User: The target is General stress protein 69 from Eubacteriales: MTLIDTAEMYGEGLAEELVGKAIKGYDREKLFLVSKVYPHNSGKNRIFKSCEETLKRMNVDYLDLYLLHWRGNVPLSETVECMEELVSKGKIKRWVVSNFDLDDMIELMNILNGNNCAINQVLYHLGSRGI
The starting design is a 66-residue minibinder: SRREREAAKRFIRRAVKAMKIAVKNSPDMTEEEGFLTLYAYLSDMLDELFSKEELLRLMRKYLAEN

A model of the two together, with the target as the first chain:
């Protein structure tokens, strides 16, 4: 699979538009598409429109991975609920947080479905020292 | 610094190994998907220590280790 990593922030959507043009005619199943949402767009009032605009700019029906670009003021539990809804609707396959400090990661782990963050499964095994 | 880069290489190596274990326990995630998810996560986190090309090269090296 070919990885393409972009964000709504990059060029205020222009990078996503360029990706959409570049992948035209490619086999979608051979692409691993990553984009990222601004923290101020990560709540229930904005995230669904933001994700749909990302999909439109990239001219695809779904993302393989959707990142919260960094932590903002939207309650983390609200973002998690929204990300899970995007998964349920088939708009994204998985989601991840980015640029979180330790306290943010601890908070995430204590939120319902926070452990569905794709990287948490990997980080859990890093913390497990075994015997 | 040089010491930070060496510590980060050890972290990347352990993260790749942990990813292989996590993928085996995740029926909906392939090893390729797990690798690319980890790369996307690490590239932002480690961008001051490694270029994207350097990070990918290290991750592929560590994936291939016995």
């Amino acid at each position: 699979m070919t990885l393409i990593d972009t964000a709504e922030m990059y060029g205020e959507g222009l990078a996503e538009e360029l990706v959409g043009k570049a992948i035209k005619g490619y086999d979608r199943e051979k692409l691993f598409l990553v984009s990222k949402v601004y923290p101020h767009n990560s709540g229930k009032n904005r995230i669904f429109k933001s994700c749909e605009e990302t999909l439109k700019r990239m001219n695809v029906d779904y993302l393989d991975l959707y990142l919260l670009h960094w932590r903002g003021n939207v309650p983390l539990s609200e973002t998690v609920e929204c990300m899970e809804e995007l998964v349920s609707k088939g708009k994204i396959k998985r989601w991840v947080v980015s640029n979180f400090d330790l306290d943010d990661m601890i908070e995430l782990m204590n939120i319902l479905n926070g452990n569905n963050c794709a990287i948490n499964q990997v980080l859990y095994h890093l913390g497990s020292r075994g015997i | 610094s040089r010491r930070e880069r060496e510590a980060a290489k050890r972290f990347i190596r352990r993260a790749v190994k942990a990813m292989k274990i996590a993928v085996k326990n995740s029926p909906d995630m392939t090893e390729e998907e797990g690798f690319l998810t980890l790369y996307a996560y690490l590239s932002d986190m480690l961008d001051e220590l490694f270029s994207k090309e350097e990070l990918l090269r290290l991750m592929r090296k560590y994936l291939a280790e016995n």
Where does it sit?

Model: Binder helix 1 lies along target V122, H125 and L126. A loop passes target R94, and helix 2 crosses a hydrophobic surface that includes target L3, F32, V34 and L65. All structures and outcomes here are computed, not measured. In each contact described, the mutated residue is the binder's and its partners are the target's.

User: What does S26N do?

Model: S26, in the loop, hydrogen-bonds to Q121. The mutation is predicted to improve binding. N26 only grazes Q121, but binder M29 and T37 now meet target V122, so a small shift may outweigh the lost bond. This variant becomes the parent, the design that further mutations build on.

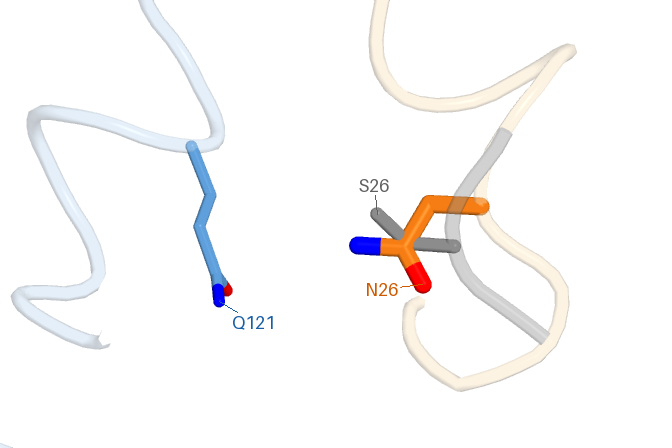
S26N beside target Q121, with the old side chain gray, the new one orange and target residues blue. The close-ups each come from a single predicted structure, whose polar contacts are dashed; the text counts only contacts that most of the models share.

User: What about A15I with E32W?

Model: A15 in helix 1 brushes L123 and L126, while E32 in helix 2 touches M1 and hydrogen-bonds to its backbone. This variant is predicted to bind worse. I15 reaches V122 and L126, but W32 finds no stable partner. Losing the M1 bond may cost more than the added packing returns.

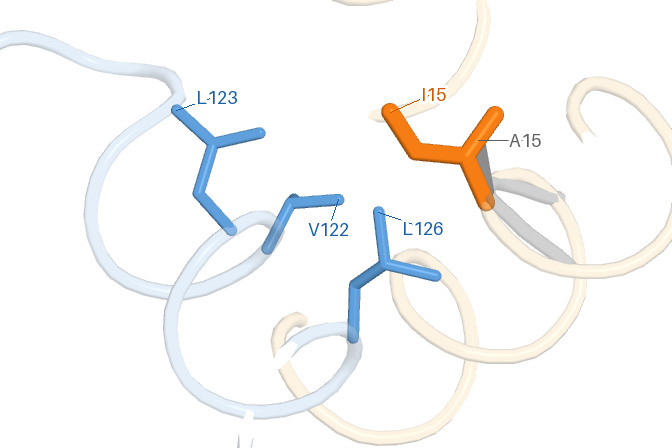
A15I near target V122, L123 and L126.

User: And F11L, T37F and Y41W?

Model: F11 in helix 1 skims L126. In helix 2, T37 meets L65, A118 and V122, and Y41 meets V96 and I119. Together the mutations are predicted to weaken binding greatly. L11 reaches L126 and I131, both new rings touch V96, and W41 bonds to the V97 backbone. However, binder M19 and A22 leave target V122, suggesting that the bulk displaces helix 1.

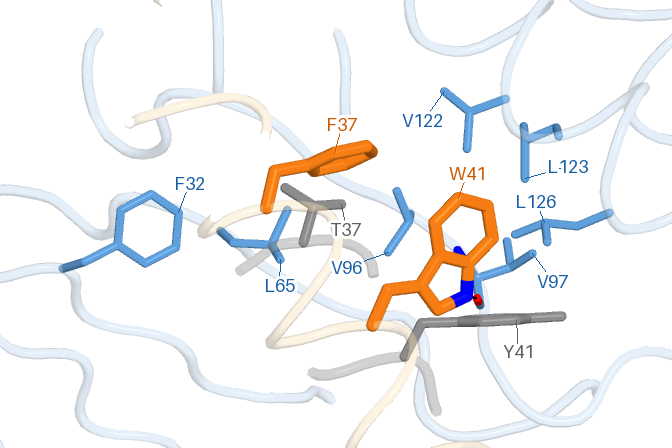
T37F and Y41W among target L65, V96, V97 and V122.

User: How do R14L, E33W and A40F fare?

Model: R14 in helix 1 rests on L126. In helix 2, E33 touches F32 and forms salt bridges with K93 and R94, while A40 sits against V34. The variant is predicted to bind far worse, and its placement is too uncertain to assign contacts. Lost charge pairing and crowding at position 40 are both plausible causes.

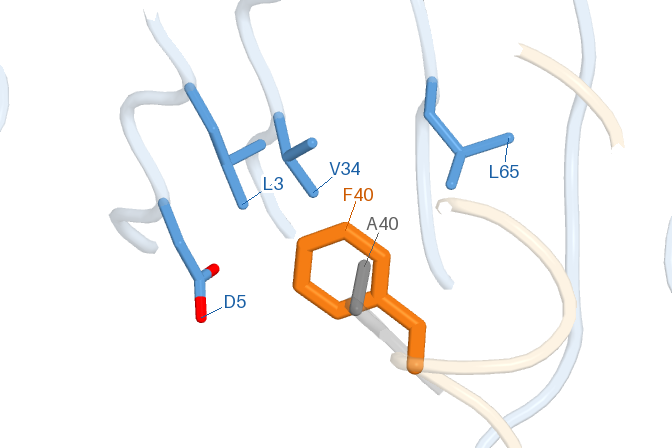
A40F near target L3, D5, V34 and L65.

User: What happens with A22F and Y39W?

Model: A22 in helix 1 contacts V122, and Y39 in helix 2 contacts L3. The pair is predicted to impair binding. W39 keeps L3 and F22 adds I119 and Q121, but binder A18, M19 and I21 lose contacts. The ring at position 22 may push its helix out of place.

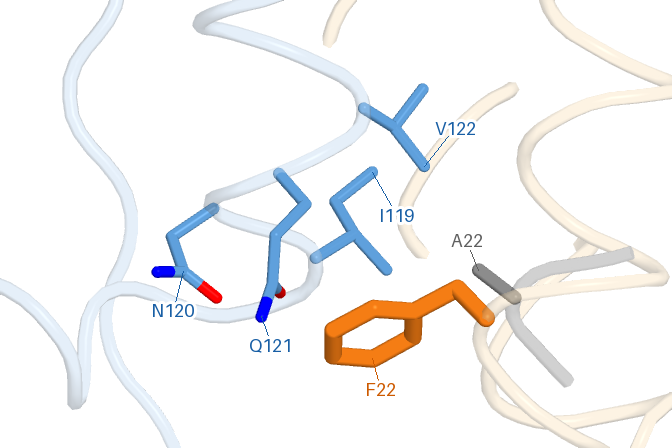
A22F beside target I119, Q121 and V122.

User: And M45T alone?

Model: M45 in helix 2 lightly touches S98 and N99. With threonine, the design is predicted to bind worse. The contacts are unchanged and do not explain this, though threonine's lower preference for helices could matter.

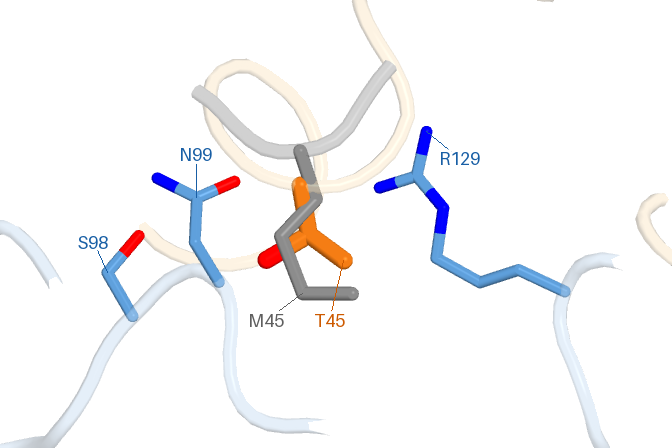
M45T near target S98 and N99.

User: What about L36Y with L46Y?

Model: Both are in helix 2, where L36 lies against L3 and F32 and L46 has no lasting partner. This pair is predicted to strengthen binding and is carried forward. Y36 keeps both contacts, adds M1 and hydrogen-bonds to its backbone, while Y46 stays unengaged. Tyrosine's ring and hydroxyl seem suited to a hydrophobic patch edged by exposed backbone, although neither mutation is tested alone.

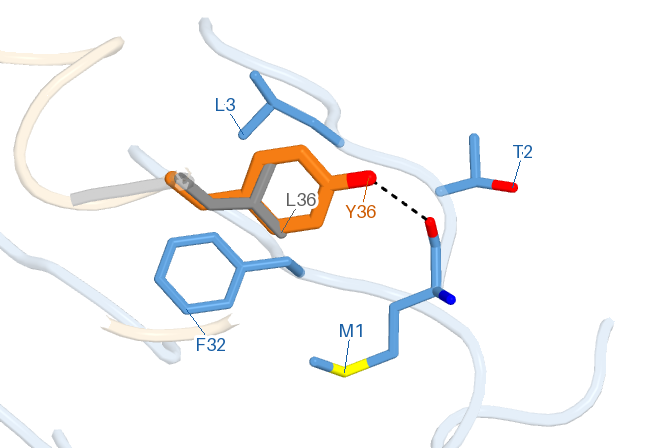
L36Y beside target M1, L3 and F32.

User: What does Y41S do?

Model: Y41 leans on I119 in this parent. Predicted binding is about the same, so the parent stays. S41 only skims its surroundings, while helix 1 trades some contacts for others. The ring appears dispensable here.

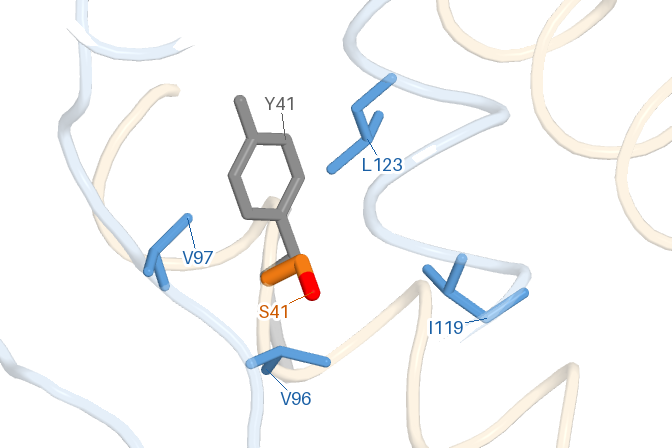
Y41S near target V96, I119 and L123.

User: And E32L with Y39W?

Model: E32 bonds to the M1 backbone, and Y39 rests on L3. The combination is predicted to weaken binding. L32 still touches M1 and W39 adds D5, but leucine's side chain cannot hydrogen-bond, which may account for part of the loss.

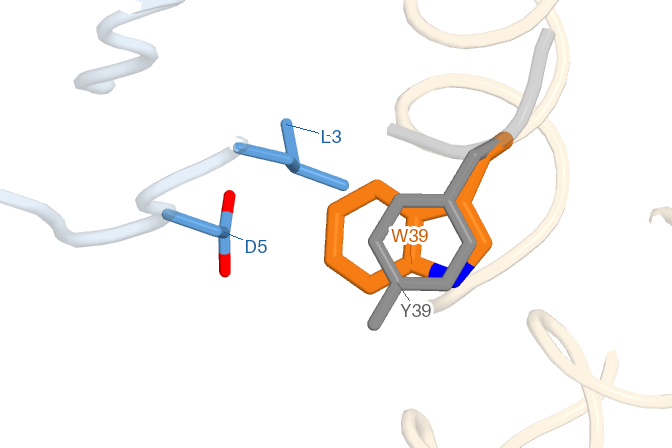
Y39W beside target L3 and D5.

User: How does M45K compare?

Model: M45 has only a glancing contact with N99. Binding is predicted to be essentially unchanged, and the parent is retained. K45 is similarly peripheral, which may be why its charge is tolerated.

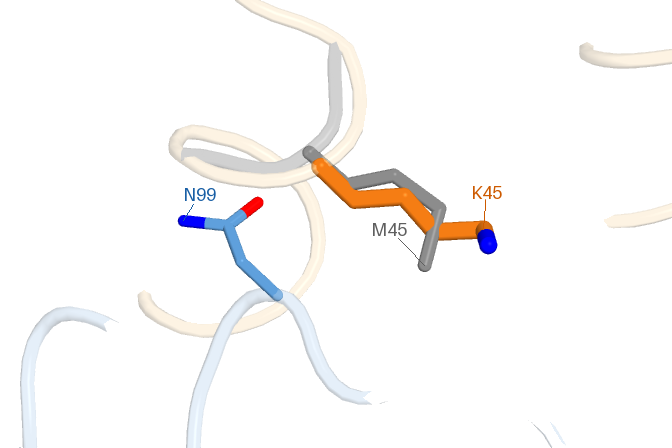
M45K near target N99.

User: What about A18P, L38M and D44H?

Model: A18 in helix 1 meets L126. In helix 2, L38 brushes I119, V122 and L123, and D44 hydrogen-bonds to S98. This variant is predicted to bind much worse. P18 keeps L126 and M38 settles against I119 and V122, but H44 touches K36 without the S98 bond. That loss and proline's tendency to distort helices could both contribute.

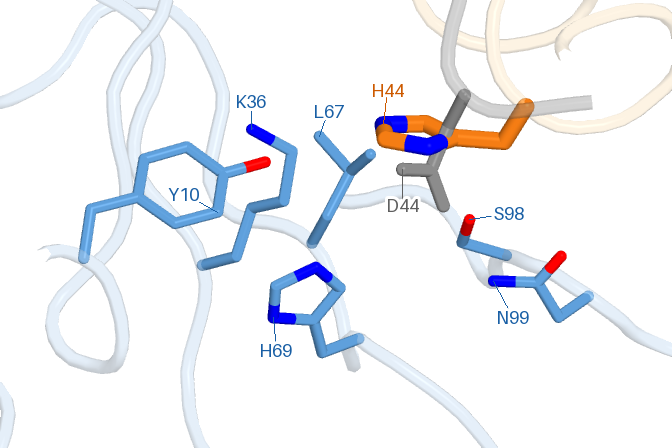
D44H among target K36, H69, S98 and N99.

User: And A18Y, A22V and Y36E?

Model: A18 touches L126, A22 touches V122, and Y36 spans M1, L3 and F32. The set is predicted to impair binding severely. No reliable arrangement emerges, so the cause is uncertain, but larger residues may crowd helix 1 while glutamate puts charge on a hydrophobic patch.

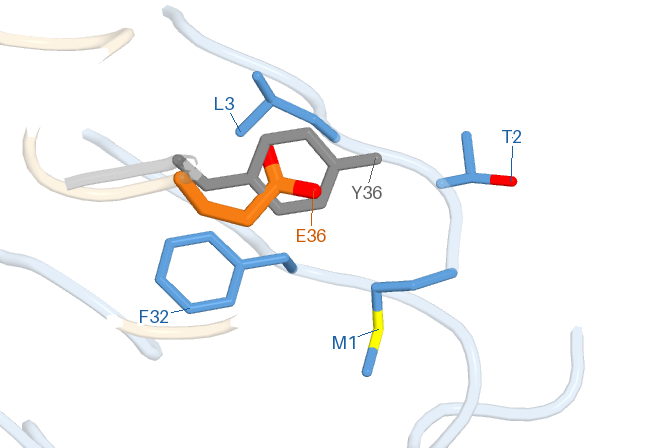
Y36E near target M1, L3 and F32.

User: What do R14N, Y39N and M45K do together?

Model: R14 lies against L126, Y39 against L3, and M45 just reaches N99. The variant is predicted to bind better and becomes the parent. N14 eases away from L126, N39 keeps L3, K45 still grazes N99, and binder D44 regains target K36. These contacts do not clearly explain the gain. M45K alone is neutral, which points to the other mutations or to the combination.

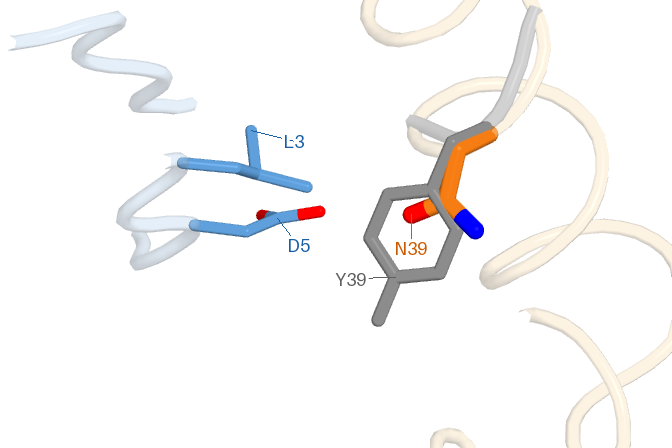
Y39N beside target L3 and D5.

User: How about A18L with A22L?

Model: These alanines face L126 and V122, respectively. Replacing both is predicted to weaken binding. L18 meets V122 and H125, and L22 meets Q121 and V122, but binder M19, I21 and M29 lose contacts. The leucines probably hold their neighbors away from the target.

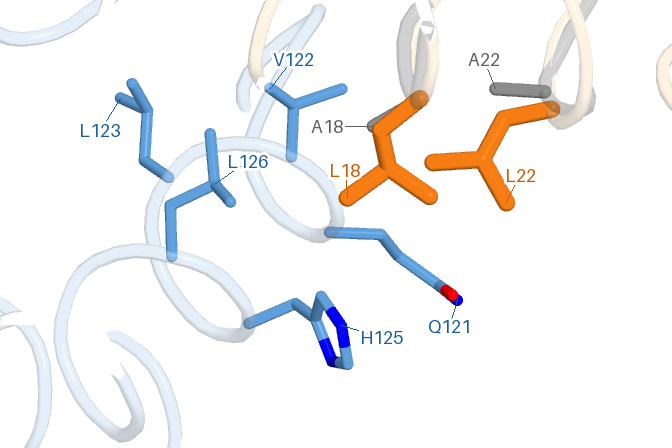
A18L and A22L along target Q121, V122, H125 and L126.

User: And N14F, A18I and Y36Q?

Model: N14 grazes L126, A18 rests on it, and Y36 covers M1, L3 and F32. This design is predicted to bind far worse. F14 hardly reaches R129, I18 shifts to V122, and Q36 retains only F32. Losing the tyrosine's packing and backbone bond is a likely contributor.

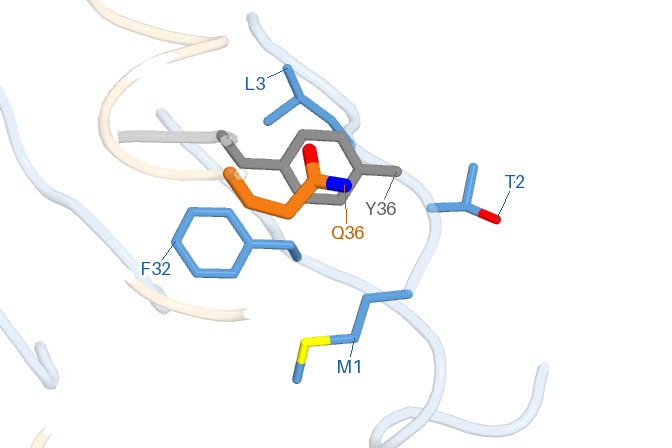
Y36Q near target M1, L3 and F32.

User: What if N14R, Y36L and Y46L restore those starting residues?

Model: N14 skims L126, Y36 bonds to M1 while covering L3 and F32, and Y46 has no regular partner. The reversal is predicted to impair binding. L36 touches M1 and F32 without the bond, L46 remains unengaged, and R14 sits against R129. The missing bond and repulsion between the arginines may both matter.

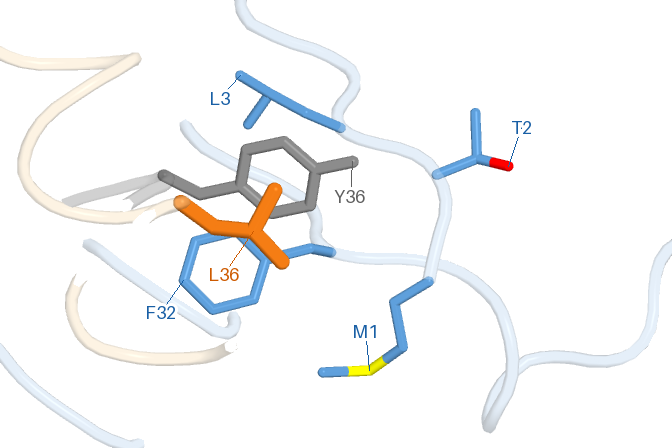
Y36L beside target M1, L3 and F32.

User: What about M29A, E32R and Y41T?

Model: M29 in the loop contacts R94 and V122, E32 bonds to M1, and Y41 meets I119. These mutations are predicted to weaken binding sharply. A29 loses both partners, R32 touches M1 without bonding, and T41 moves to V96. Since serine is tolerated at position 41, the other two changes seem likelier causes, though threonine may behave differently.

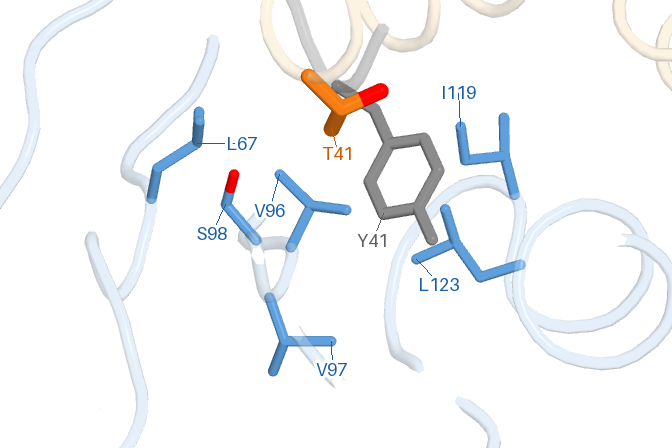
Y41T among target V96, S98 and I119.

User: And A18M, T37I and N39W?

Model: A18 touches L126, T37 sits among L65, A118 and V122, and N39 meets L3. The variant is predicted to bind worse. M18 moves to L123 and H125, I37 adds I119, and W39 adds D5. Yet binder E32 loses target M1 and binder I21 loses target H125, so the extra bulk may disturb the existing fit.

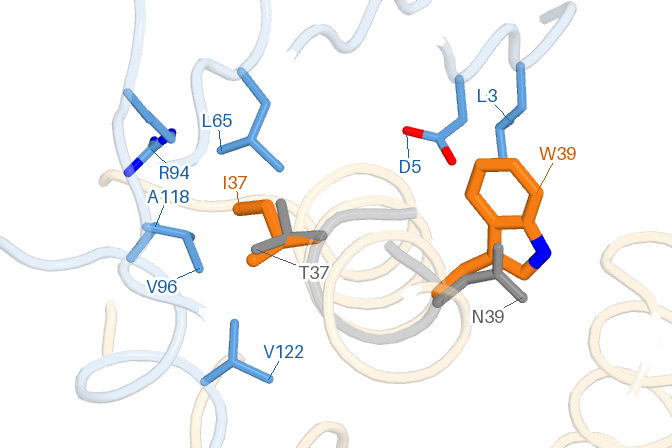
T37I and N39W near target L3, D5, L65, A118 and V122.

User: What happens with F11L, D28N and L38P?

Model: F11 rests on L126, the backbone of loop residue D28 hydrogen-bonds to R94, and L38 contacts V122. The combination is predicted to impair binding greatly, and the binder cannot be placed with confidence. Proline within helix 2 may disrupt it, but that effect is not isolated.

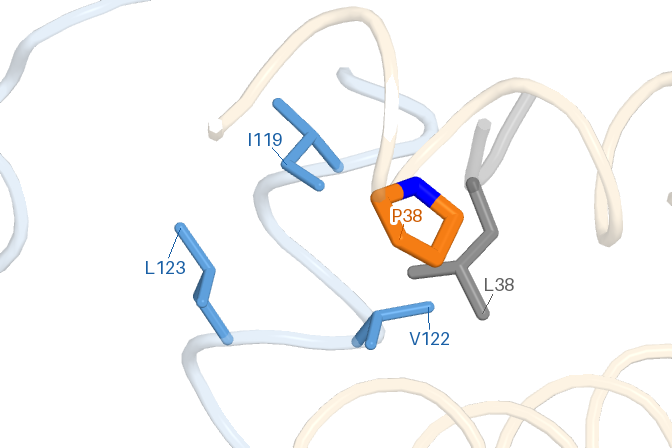
L38P near target I119, V122 and L123.

User: Which design is best overall?

Model: It carries R14N, S26N, L36Y, Y39N, M45K and L46Y: SRREREAAKRFIRNAVKAMKIAVKNNPDMTEEEGFYTLNAYLSDKYDELFSKEELLRLMRKYLAEN
It is predicted to bind far better than the start, with a confidently modelled interface.

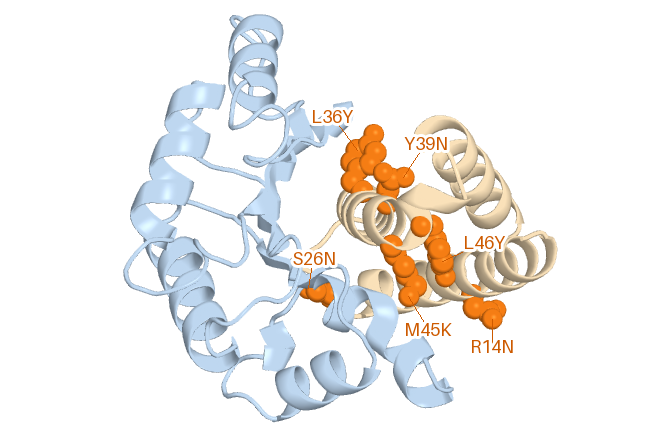
The final complex, with the target pale blue, the binder pale orange and side chains that differ from the start as orange spheres.

User: What does this target want from a binder?

Model: The predictions favor close hydrophobic packing with polar anchors around it. On helix 1, small A18 and A22 fit against target L126 and V122, supported by binder F11, M19 and I21. In the loop, asparagine is preferred to serine at position 26, and M29 spans target R94 and V122.

On helix 2, they favor Y36 over target M1, L3 and F32, with compact T37 and A40 against target L65 and V34. Acidic side chains supply anchors: binder E32 to the target's M1 backbone, E33 to target K93 and R94, and D44 to target S98. Binder position 41 tolerates serine, and position 45 tolerates lysine but not threonine.

The predictions disfavor variants with bulk at binder positions 18, 22, 37 or 40, tryptophan at 39, proline within the helices, or missing anchors. Most of that evidence comes from combined mutations, so each individual preference remains an inference.